# Substitutions in an antibody Fv directed at a Flavobacterium DUF4878 protein

The target is a DUF4878 domain-containing protein from Flavobacterium.

Target sequence: MIKYFTVIVFLFYNCTFAQQANNAAVENSIKANFSVKVLEAYEENSFSKLEDFYELLEMYSAKNTSNTLKKQLKERIDALCKENISVSDFFTSDKISVDRLLEKVASKELKFEVKNIQKVKTFGNYWTASYILTIQRDTETLQKNISQRIYFYPEAKTFGNKKKEVWSLFLGEME

Starting Fv, numbered sequentially along each chain: VH: EVQLQQSGAELVKPGASVKLSCTASGFTYTRSKTHWVKQRPEQGLEWIGRIKPITGAPRYDPKFQGKATITADTSSNSAYLQVSSLTSEDTAVYYCAREVNSTVTLVYWGQGTSVTVSS VL: DIQMTQTTSSLSASLGDRVTISCRASQDINNLVNWYQQKPDGTVKLLIYYANKLQSGVPSRFSGSGSGTDYSLTISNLEQEDVATYFCQQYWPDPWTFGGGTKLEIK

Predicted structure:
Amino acid sequence: MIKYFTVIVFLFYNCTFAQQANNAAVENSIKANFSVKVLEAYEENSFSKLEDFYELLEMYSAKNTSNTLKKQLKERIDALCKENISVSDFFTSDKISVDRLLEKVASKELKFEVKNIQKVKTFGNYWTASYILTIQRDTETLQKNISQRIYFYPEAKTFGNKKKEVWSLFLGEME
Amino acid sequence: EVQLQQSGAELVKPGASVKLSCTASGFTYTRSKTHWVKQRPEQGLEWIGRIKPITGAPRYDPKFQGKATITADTSSNSAYLQVSSLTSEDTAVYYCAREVNSTVTLVYWGQGTSVTVSS
Amino acid sequence: DIQMTQTTSSLSASLGDRVTISCRASQDINNLVNWYQQKPDGTVKLLIYYANKLQSGVPSRFSGSGSGTDYSLTISNLEQEDVATYFCQQYWPDPWTFGGGTKLEIK
């Protein structure tokens, strides 16, 4: 258990320090190793995670959501996100943590819809997505234009008694 | 290739219910929202509602609340529309349509299912 | 609910013409407007989304414009295959709503 923890932390730090040098190599490896259809599937999955985030956030914002359900929703929202990302406060445009966003939307009875998602630019281990967010509260509708990073990296996953390397996707910062 | 195949034409009596199906091939249903659209003879298009795959929670035009029921079955990659307490006003072609992960709205459309309510 | 109004229900034009179909929303919808083509056989196809973006595989003679409450679809160099009914549709708030349609015929 300690060895796995050390290896994971070590890989994280090494990826961070070498990020600029590795961005071109990671992008070229993706293009060299994946068909157009596989890359499209990863892109579609990343957009689905954006939709999932706002669906869970909507459930979190319901007035009757119990504290037990809120904890479960927070765990699912955190699992979608890269650790320690900053997001927008949709009402002030300030950059805040995911935890702070959850506090601000709690019991507000918000309806979220994501529209017109598109991939704008690819960097080594993330791409930038732009999209339109509508937020309904009572009879009012707000529109926000959001640019957000979506990170991807290799991850070993177990299928039955075998391990396979897959690319995992995580939501990143709103810019 | 993405395709939406809808169930066949229905001839039904007033007061009954009908359940229409829409089956997708070529994409993962759990990630795509399905919409239902009504078109009466010689009339325009009416949005009935949609279903969000992760929650299974439908959204309806209030005009169809209680009249229409939208459900989904991710294991068969299908969505369903049930129309209850049928009247002559329910005689229409019903379309299913799917979004592409909220990138572009209703890109894929089924062929339509004709429902005729006849006394 | 947002009403989408296409005041022209029917339009006749000649091959090669430029045709403009108008659509008005009952309030500002922030360019969240689509245009659809419905062929006489019932086939429905997305042409334009987000007011002015051309859907993949749609001929470039189709274009969209507008902002606020006023939107339009333009078909340049009209062809026989363009005989159809054209619908605008807003997707800003729920419920989504369609215009009444504009039937295009060739003289």

All structures and binding effects here are predictions from modelled interfaces, not measurements.

## 1. VH I54N, VL Y50W and VL W92T

These substitutions are likely, relative to the starting sequence, to be detrimental to binding the target. The variant cannot be placed reliably, so only the old contacts offer clues. VH I54 is peripheral, but VL Y50 lies against target N116 and I132, and VL W92 rests on target T141 and hydrogen-bonds to Q143. Reshaping both aromatic residues may spoil that fit.

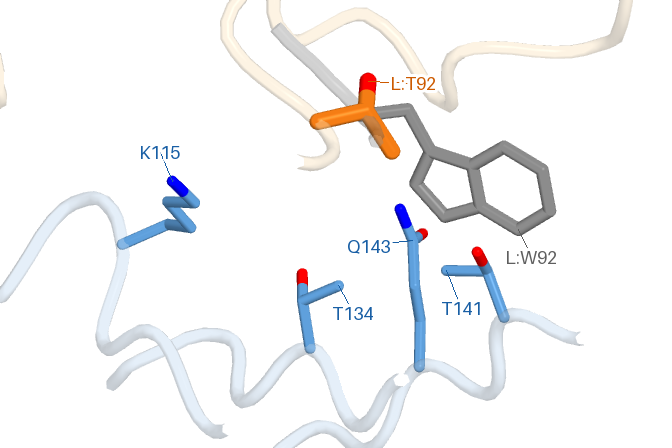
VL W92T is shown near target K115, T134, T141 and Q143, with the old side chain gray, the new one orange and target residues blue. Only one of the repeated predictions is pictured each time, with dashes for its possible hydrogen bonds; some don't hold up in repeat predictions, and the text doesn't count them.

## 2. VH R50N, VL Y50K and VL Y91L

The predicted binding call for this set is a large loss, again without a dependable model of the complex. Asparagine cannot reproduce the salt bridge from VH R50 to target E113. VL also gives up two rings, including Y91, which lies along target K115 and N116 and hydrogen-bonds to the latter. Any of these changes could contribute.

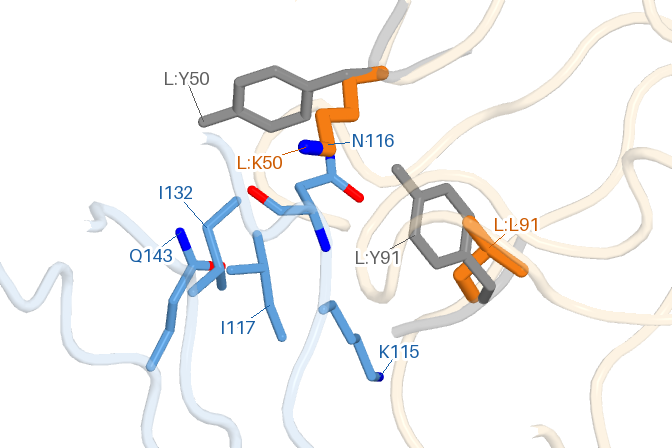
VL Y91L and Y50K are shown near target K115, N116 and I132, with the variant laid onto the earlier design's pose.

## 3. VH K52R, VH S102T and VH V104S

As far as predicted binding goes, these substitutions are strongly beneficial. In CDR-H2, K52 only rests against target E55, whereas R52 forms salt bridges with E51, D52 and E55 and hydrogen-bonds to S48. Arginine's broad guanidinium group suits this cluster of helical carboxylates.

In CDR-H3, S104 replaces a valine with no steady contact, touching target K115 and hydrogen-bonding to N116. T102 keeps only a contact with target I117, while VH N101 takes over the backbone bonds to N116 and I117. VH K33 gains a salt bridge to target E51, and VH R31 loses its bridge to D52. The credit cannot be divided, and all three substitutions enter the parent sequence.

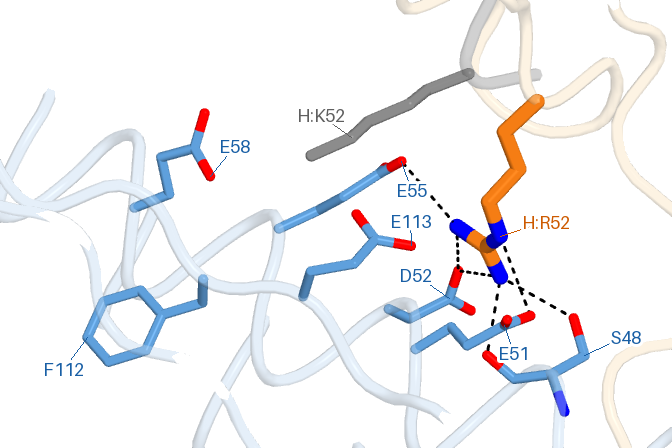
VH K52R is shown with target S48, E51, D52 and E55.

## 4. VH N101Y

This substitution is likely, relative to the parent sequence, to be neutral for binding. The ring lies against target E44 and E51, and the backbone bond to I117 survives, but the bond to N116 and the packing against I117 disappear. Gains and losses appear to cancel, and the parent keeps N101.

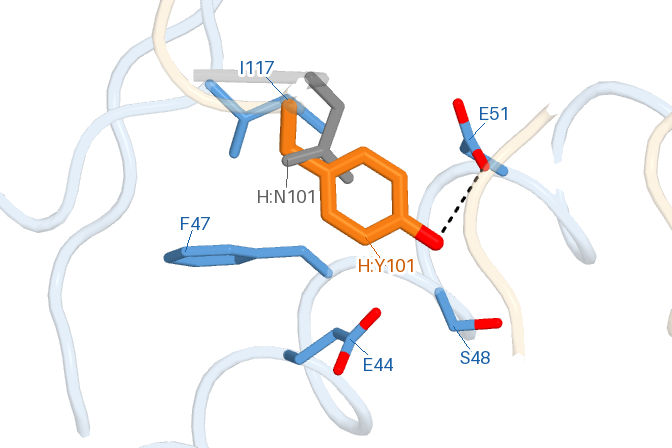
VH N101Y is shown with target E44, F47, E51 and I117.

## 5. VL Y91S, VL W92M and VL P93E

The computed binding call for these CDR-L3 substitutions is a large loss. S91 retains the backbone bond to target K115 but lacks tyrosine's packing and its hydrogen bond to N116. M92 still touches target T141 but no longer bonds to K115. E93 adds a hydrogen bond to T141, which apparently cannot offset the loss of both aromatic side chains.

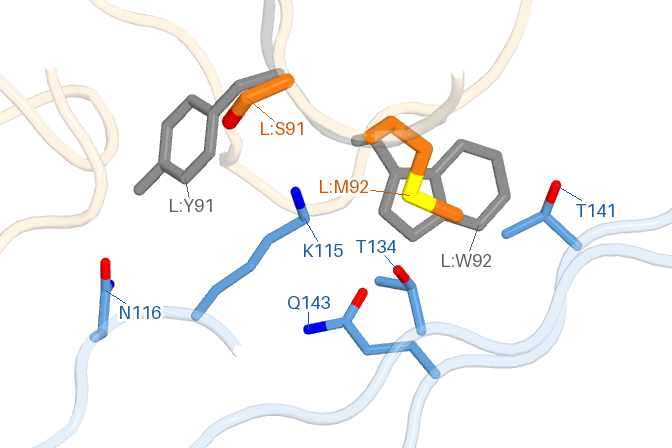
VL W92M and Y91S are shown near target K115, N116, T141 and Q143.

## 6. VL Y91H

As far as modelled binding goes, VL Y91H is strongly detrimental, and no trustworthy pose emerges. This single substitution isolates the importance of Y91. Histidine is also aromatic, but it is shorter and more polar, and probably cannot span target K115 and N116 as tyrosine does.

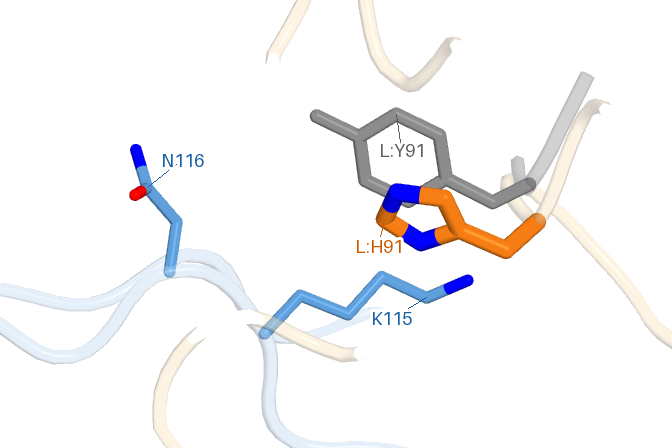
VL Y91H is shown with target K115 and N116.

## 7. VH S104F, VL N30R and VL Y50N

These substitutions are likely, relative to the parent sequence, to be highly detrimental to binding. The variant's position on the target is uncertain. Phenylalanine lacks the hydroxyl of VH S104, a hydrogen-bond partner of target N116, and may crowd that site. VL Y50N removes the ring beside target I132, while VL N30R alters a residue that only grazes Q143.

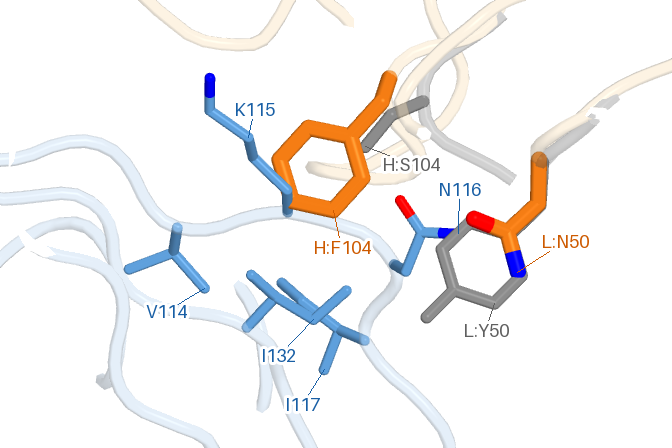
VH S104F and VL Y50N are shown near target K115, N116 and I132, with the variant laid onto the earlier design's pose.

## 8. VL P93R

The predicted binding call for VL P93R is a gain. Proline makes only glancing contacts. Arginine extends along target Q136 and T139 and hydrogen-bonds to T141 and to the backbone of D138 and T139. A long side chain tipped with hydrogen-bond donors appears well suited to this loop's carbonyl oxygens. R93 joins the parent sequence.

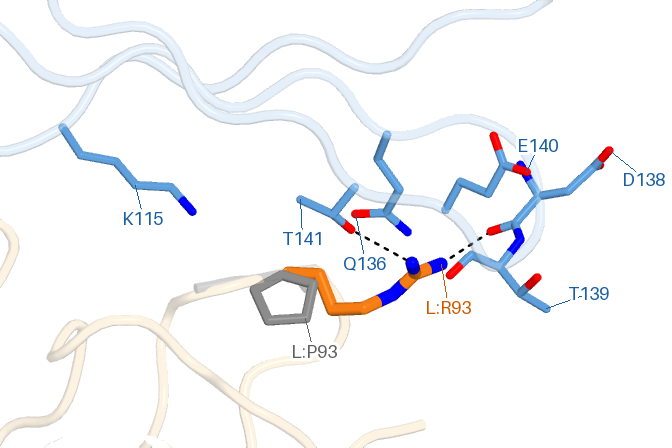
VL P93R is shown with target Q136, D138, T139 and T141.

## 9. VH T102R, VL R93S and VL D94F

As far as predicted binding goes, this combination is detrimental. VL S93 is too short to maintain arginine's bonds to the target loop. VL F94 replaces an unfavorable charge near target E113 with a packing contact. VH R102 gains a backbone bond to target I117, but VH N101 loses its bonds to N116 and I117. Losing R93 plausibly outweighs the charge relief, and the parent stands.

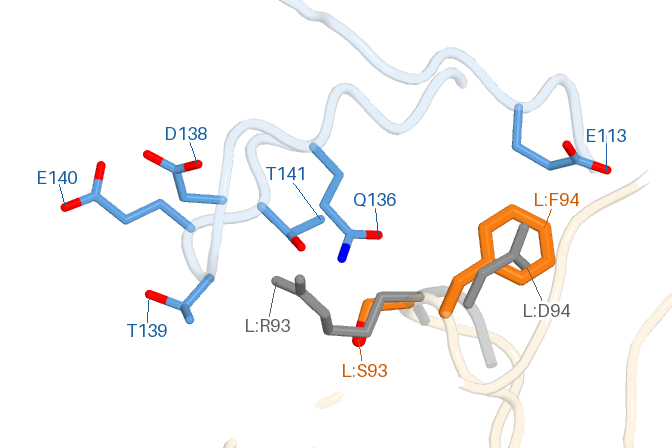
VL R93S and D94F are shown near target E113, Q136, D138, T139 and T141.

## 10. VH Y29F, VH R31S and VH T55S

These substitutions are likely, relative to the parent sequence, to be neutral for binding. F29 loses tyrosine's contacts with target A41 and E44, and S31 loses the hydrogen bond to N45, while S55 preserves the hydroxyl bond to E55. These CDR-H1 contacts seem to contribute little in this background. None of the substitutions is retained.

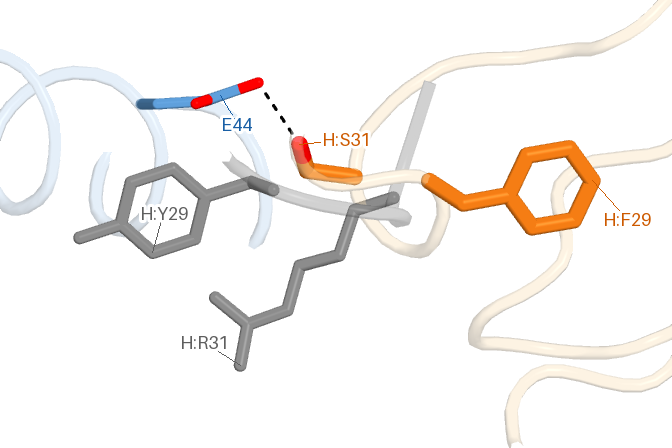
VH Y29F and R31S are shown near target E44, with the old binder laid onto the new pose.

## 11. VH R50S, VL Y50L and VL Y91H

The computed binding call for this set is a loss. VH S50 gives up the salt bridge to target E113, and VL L50 touches target N116 instead of I132. VL H91 hydrogen-bonds to target K115 but leaves N116 uncovered, consistent with its shorter reach. The contacts do not explain why the penalty is milder than for Y91H alone.

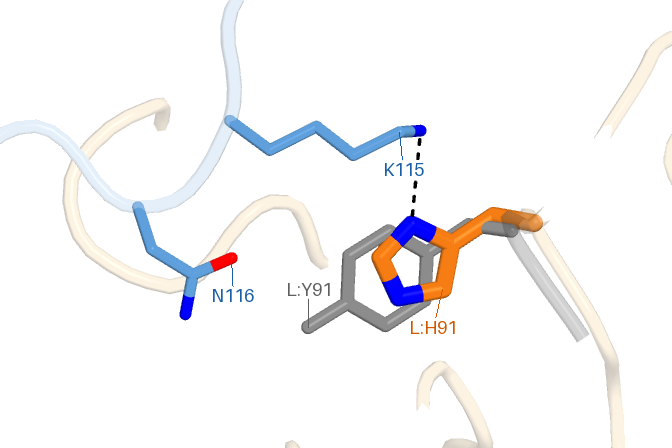
VL Y91H is shown beside target K115 and N116.

## 12. VH N101Y, VH L106M and VL W96Y

As far as modelled binding goes, these substitutions are beneficial. VH Y101 lies against target E44 and F47, hydrogen-bonds to E44 and keeps the backbone bond to I117. CDR-H1 also engages this helix: VH T28 touches target E40, VH Y29 bonds to E43, and the VH T30 backbone bonds to E44.

VH M106 has no steady target contact, and VL Y96 only brushes K115. Because N101Y alone was neutral in variant 4, these two may help indirectly by repositioning the loops, although R93 has also arrived since then. All three enter the parent sequence.

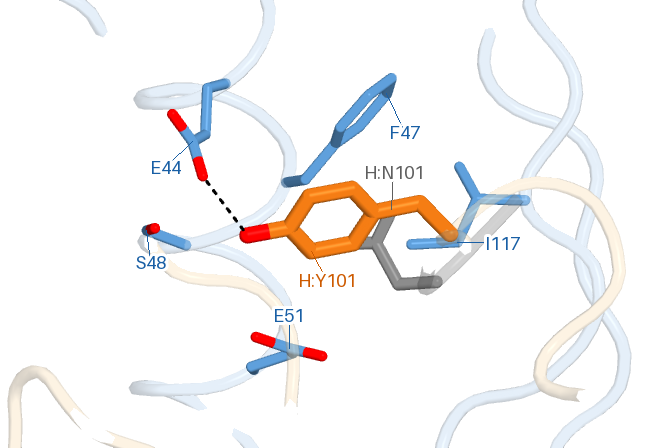
VH N101Y is shown beside target E44, F47 and I117.

## 13. VH R31N, VH R52H and VL W92T

These substitutions are likely, relative to the parent sequence, to be highly detrimental to binding. VH N31 exchanges a salt bridge with target E44 and a bond to N45 for a bond to S48. VH H52, short and largely uncharged, loses the bridges to target E51, D52 and E55. VL T92 scarcely covers the strand surface that tryptophan occupies at target T134, T141 and Q143. The penalty probably reflects lost charge pairing and packing together.

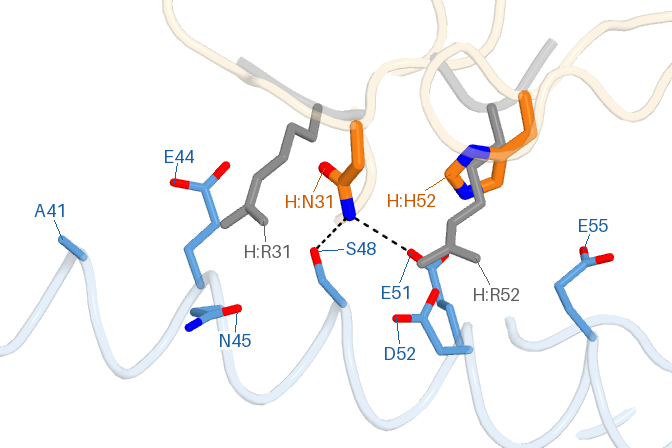
VH R31N and R52H are shown near target E44, N45, S48, E51, D52 and E55.

## 14. VL R93W

The predicted binding call for VL R93W is a large loss. The indole lies across target K111, F112, E113, T134, Q136 and T141, but the hydrogen bonds to D138, T139, E140 and T141 vanish. CDR-H1 also loses contacts with the target helix, suggesting that the whole Fv shifts. Broad packing appears a poor replacement for arginine's directed bonds.

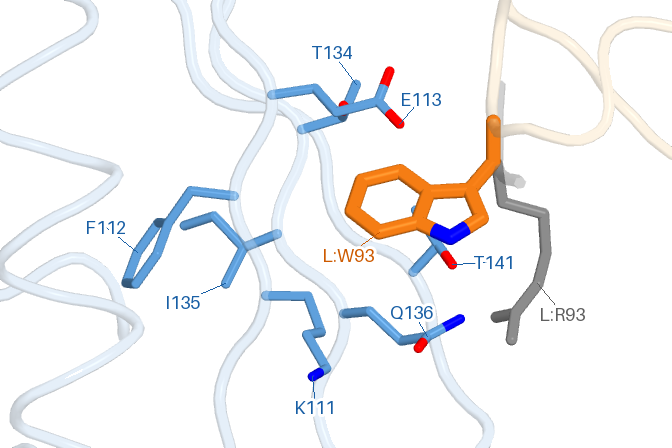
VL R93W is shown with target K111, F112, E113, T134, Q136 and T141.

## 15. VH T55V, VH R59L and VL R93K

As far as computed binding goes, this combination is detrimental. VH V55 lacks the hydroxyl that bonds to target E55, and VH L59 cannot form the salt bridge to E58. VL K93 keeps the positive charge yet only skims the target loop, suggesting that guanidinium geometry matters there. The parent is unchanged.

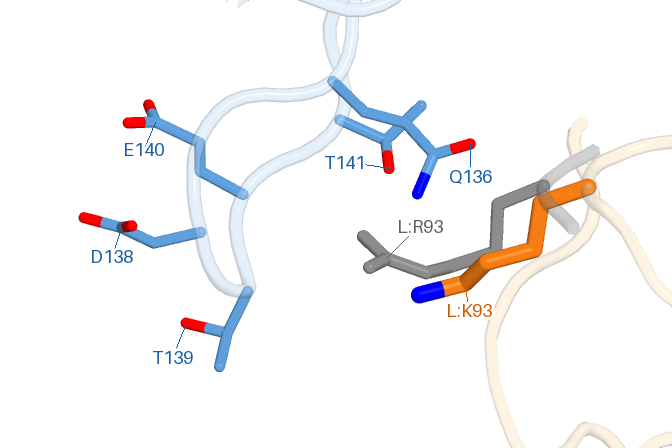
VL R93K is shown with target Q136, D138, T139, E140 and T141.

## 16. VL L32G, VL D94N and VL Y96K

These substitutions are likely, relative to the parent sequence, to be highly detrimental to binding. Locally, they look reasonable: N94 keeps the backbone bond to target Q136, K96 gains a salt bridge to E113, and G32 removes only light contacts. However, CDR-H1 loses interactions with target E40, E43 and E44. The smaller or charged replacements may disturb the support beneath the loops, though the contacts do not establish this.

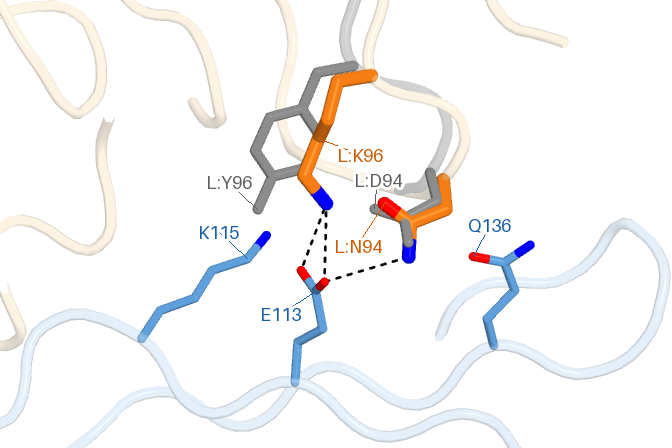
VL D94N and Y96K are shown near target E113, K115 and Q136.

## The resulting design and the target's preferences

The best design is variant 12, which has a confidently modelled interface and is predicted to bind far better than the starting Fv. It carries VH K52R, N101Y, S102T, V104S and L106M, with VL P93R and W96Y.

Final sequence: VH: EVQLQQSGAELVKPGASVKLSCTASGFTYTRSKTHWVKQRPEQGLEWIGRIRPITGAPRYDPKFQGKATITADTSSNSAYLQVSSLTSEDTAVYYCAREVYTTSTMVYWGQGTSVTVSS VL: DIQMTQTTSSLSASLGDRVTISCRASQDINNLVNWYQQKPDGTVKLLIYYANKLQSGVPSRFSGSGSGTDYSLTISNLEQEDVATYFCQQYWRDPYTFGGGTKLEIK

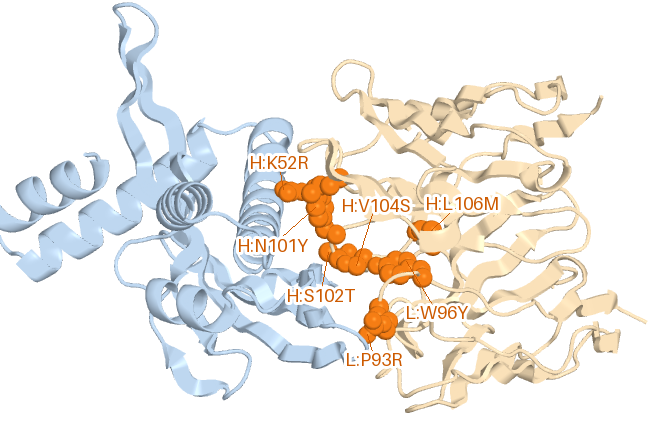
The whole final complex is shown with the target pale blue, the binder pale orange and side chains that differ from the start as orange spheres.

The predictions favor positive VH side chains facing the target's acidic residues: R52 at E51, D52 and E55, K33 at E51 and E113, R50 at E113, and R59 at E58. They also favor hydroxyls at VH 55 and 104, for target E55 and N116. VH 101 accepts asparagine or tyrosine while its backbone bonds to target I117.

On VL, the favored residues are tyrosine at 91 along target K115, arginine at 93 against the D138–T141 segment, tryptophan at 92 over T134, T141 and Q143, and tyrosine at 50 beside I132. Positions 91 and 93 have the firmest support, because single substitutions test them.

The predictions argue against shrinking these VL aromatic residues, removing the charges of VH R50, R52 and R59, or replacing VL R93 with bulk or charge alone. An added contact is not favored when it comes at the expense of the surrounding hydrogen bonds and salt bridges.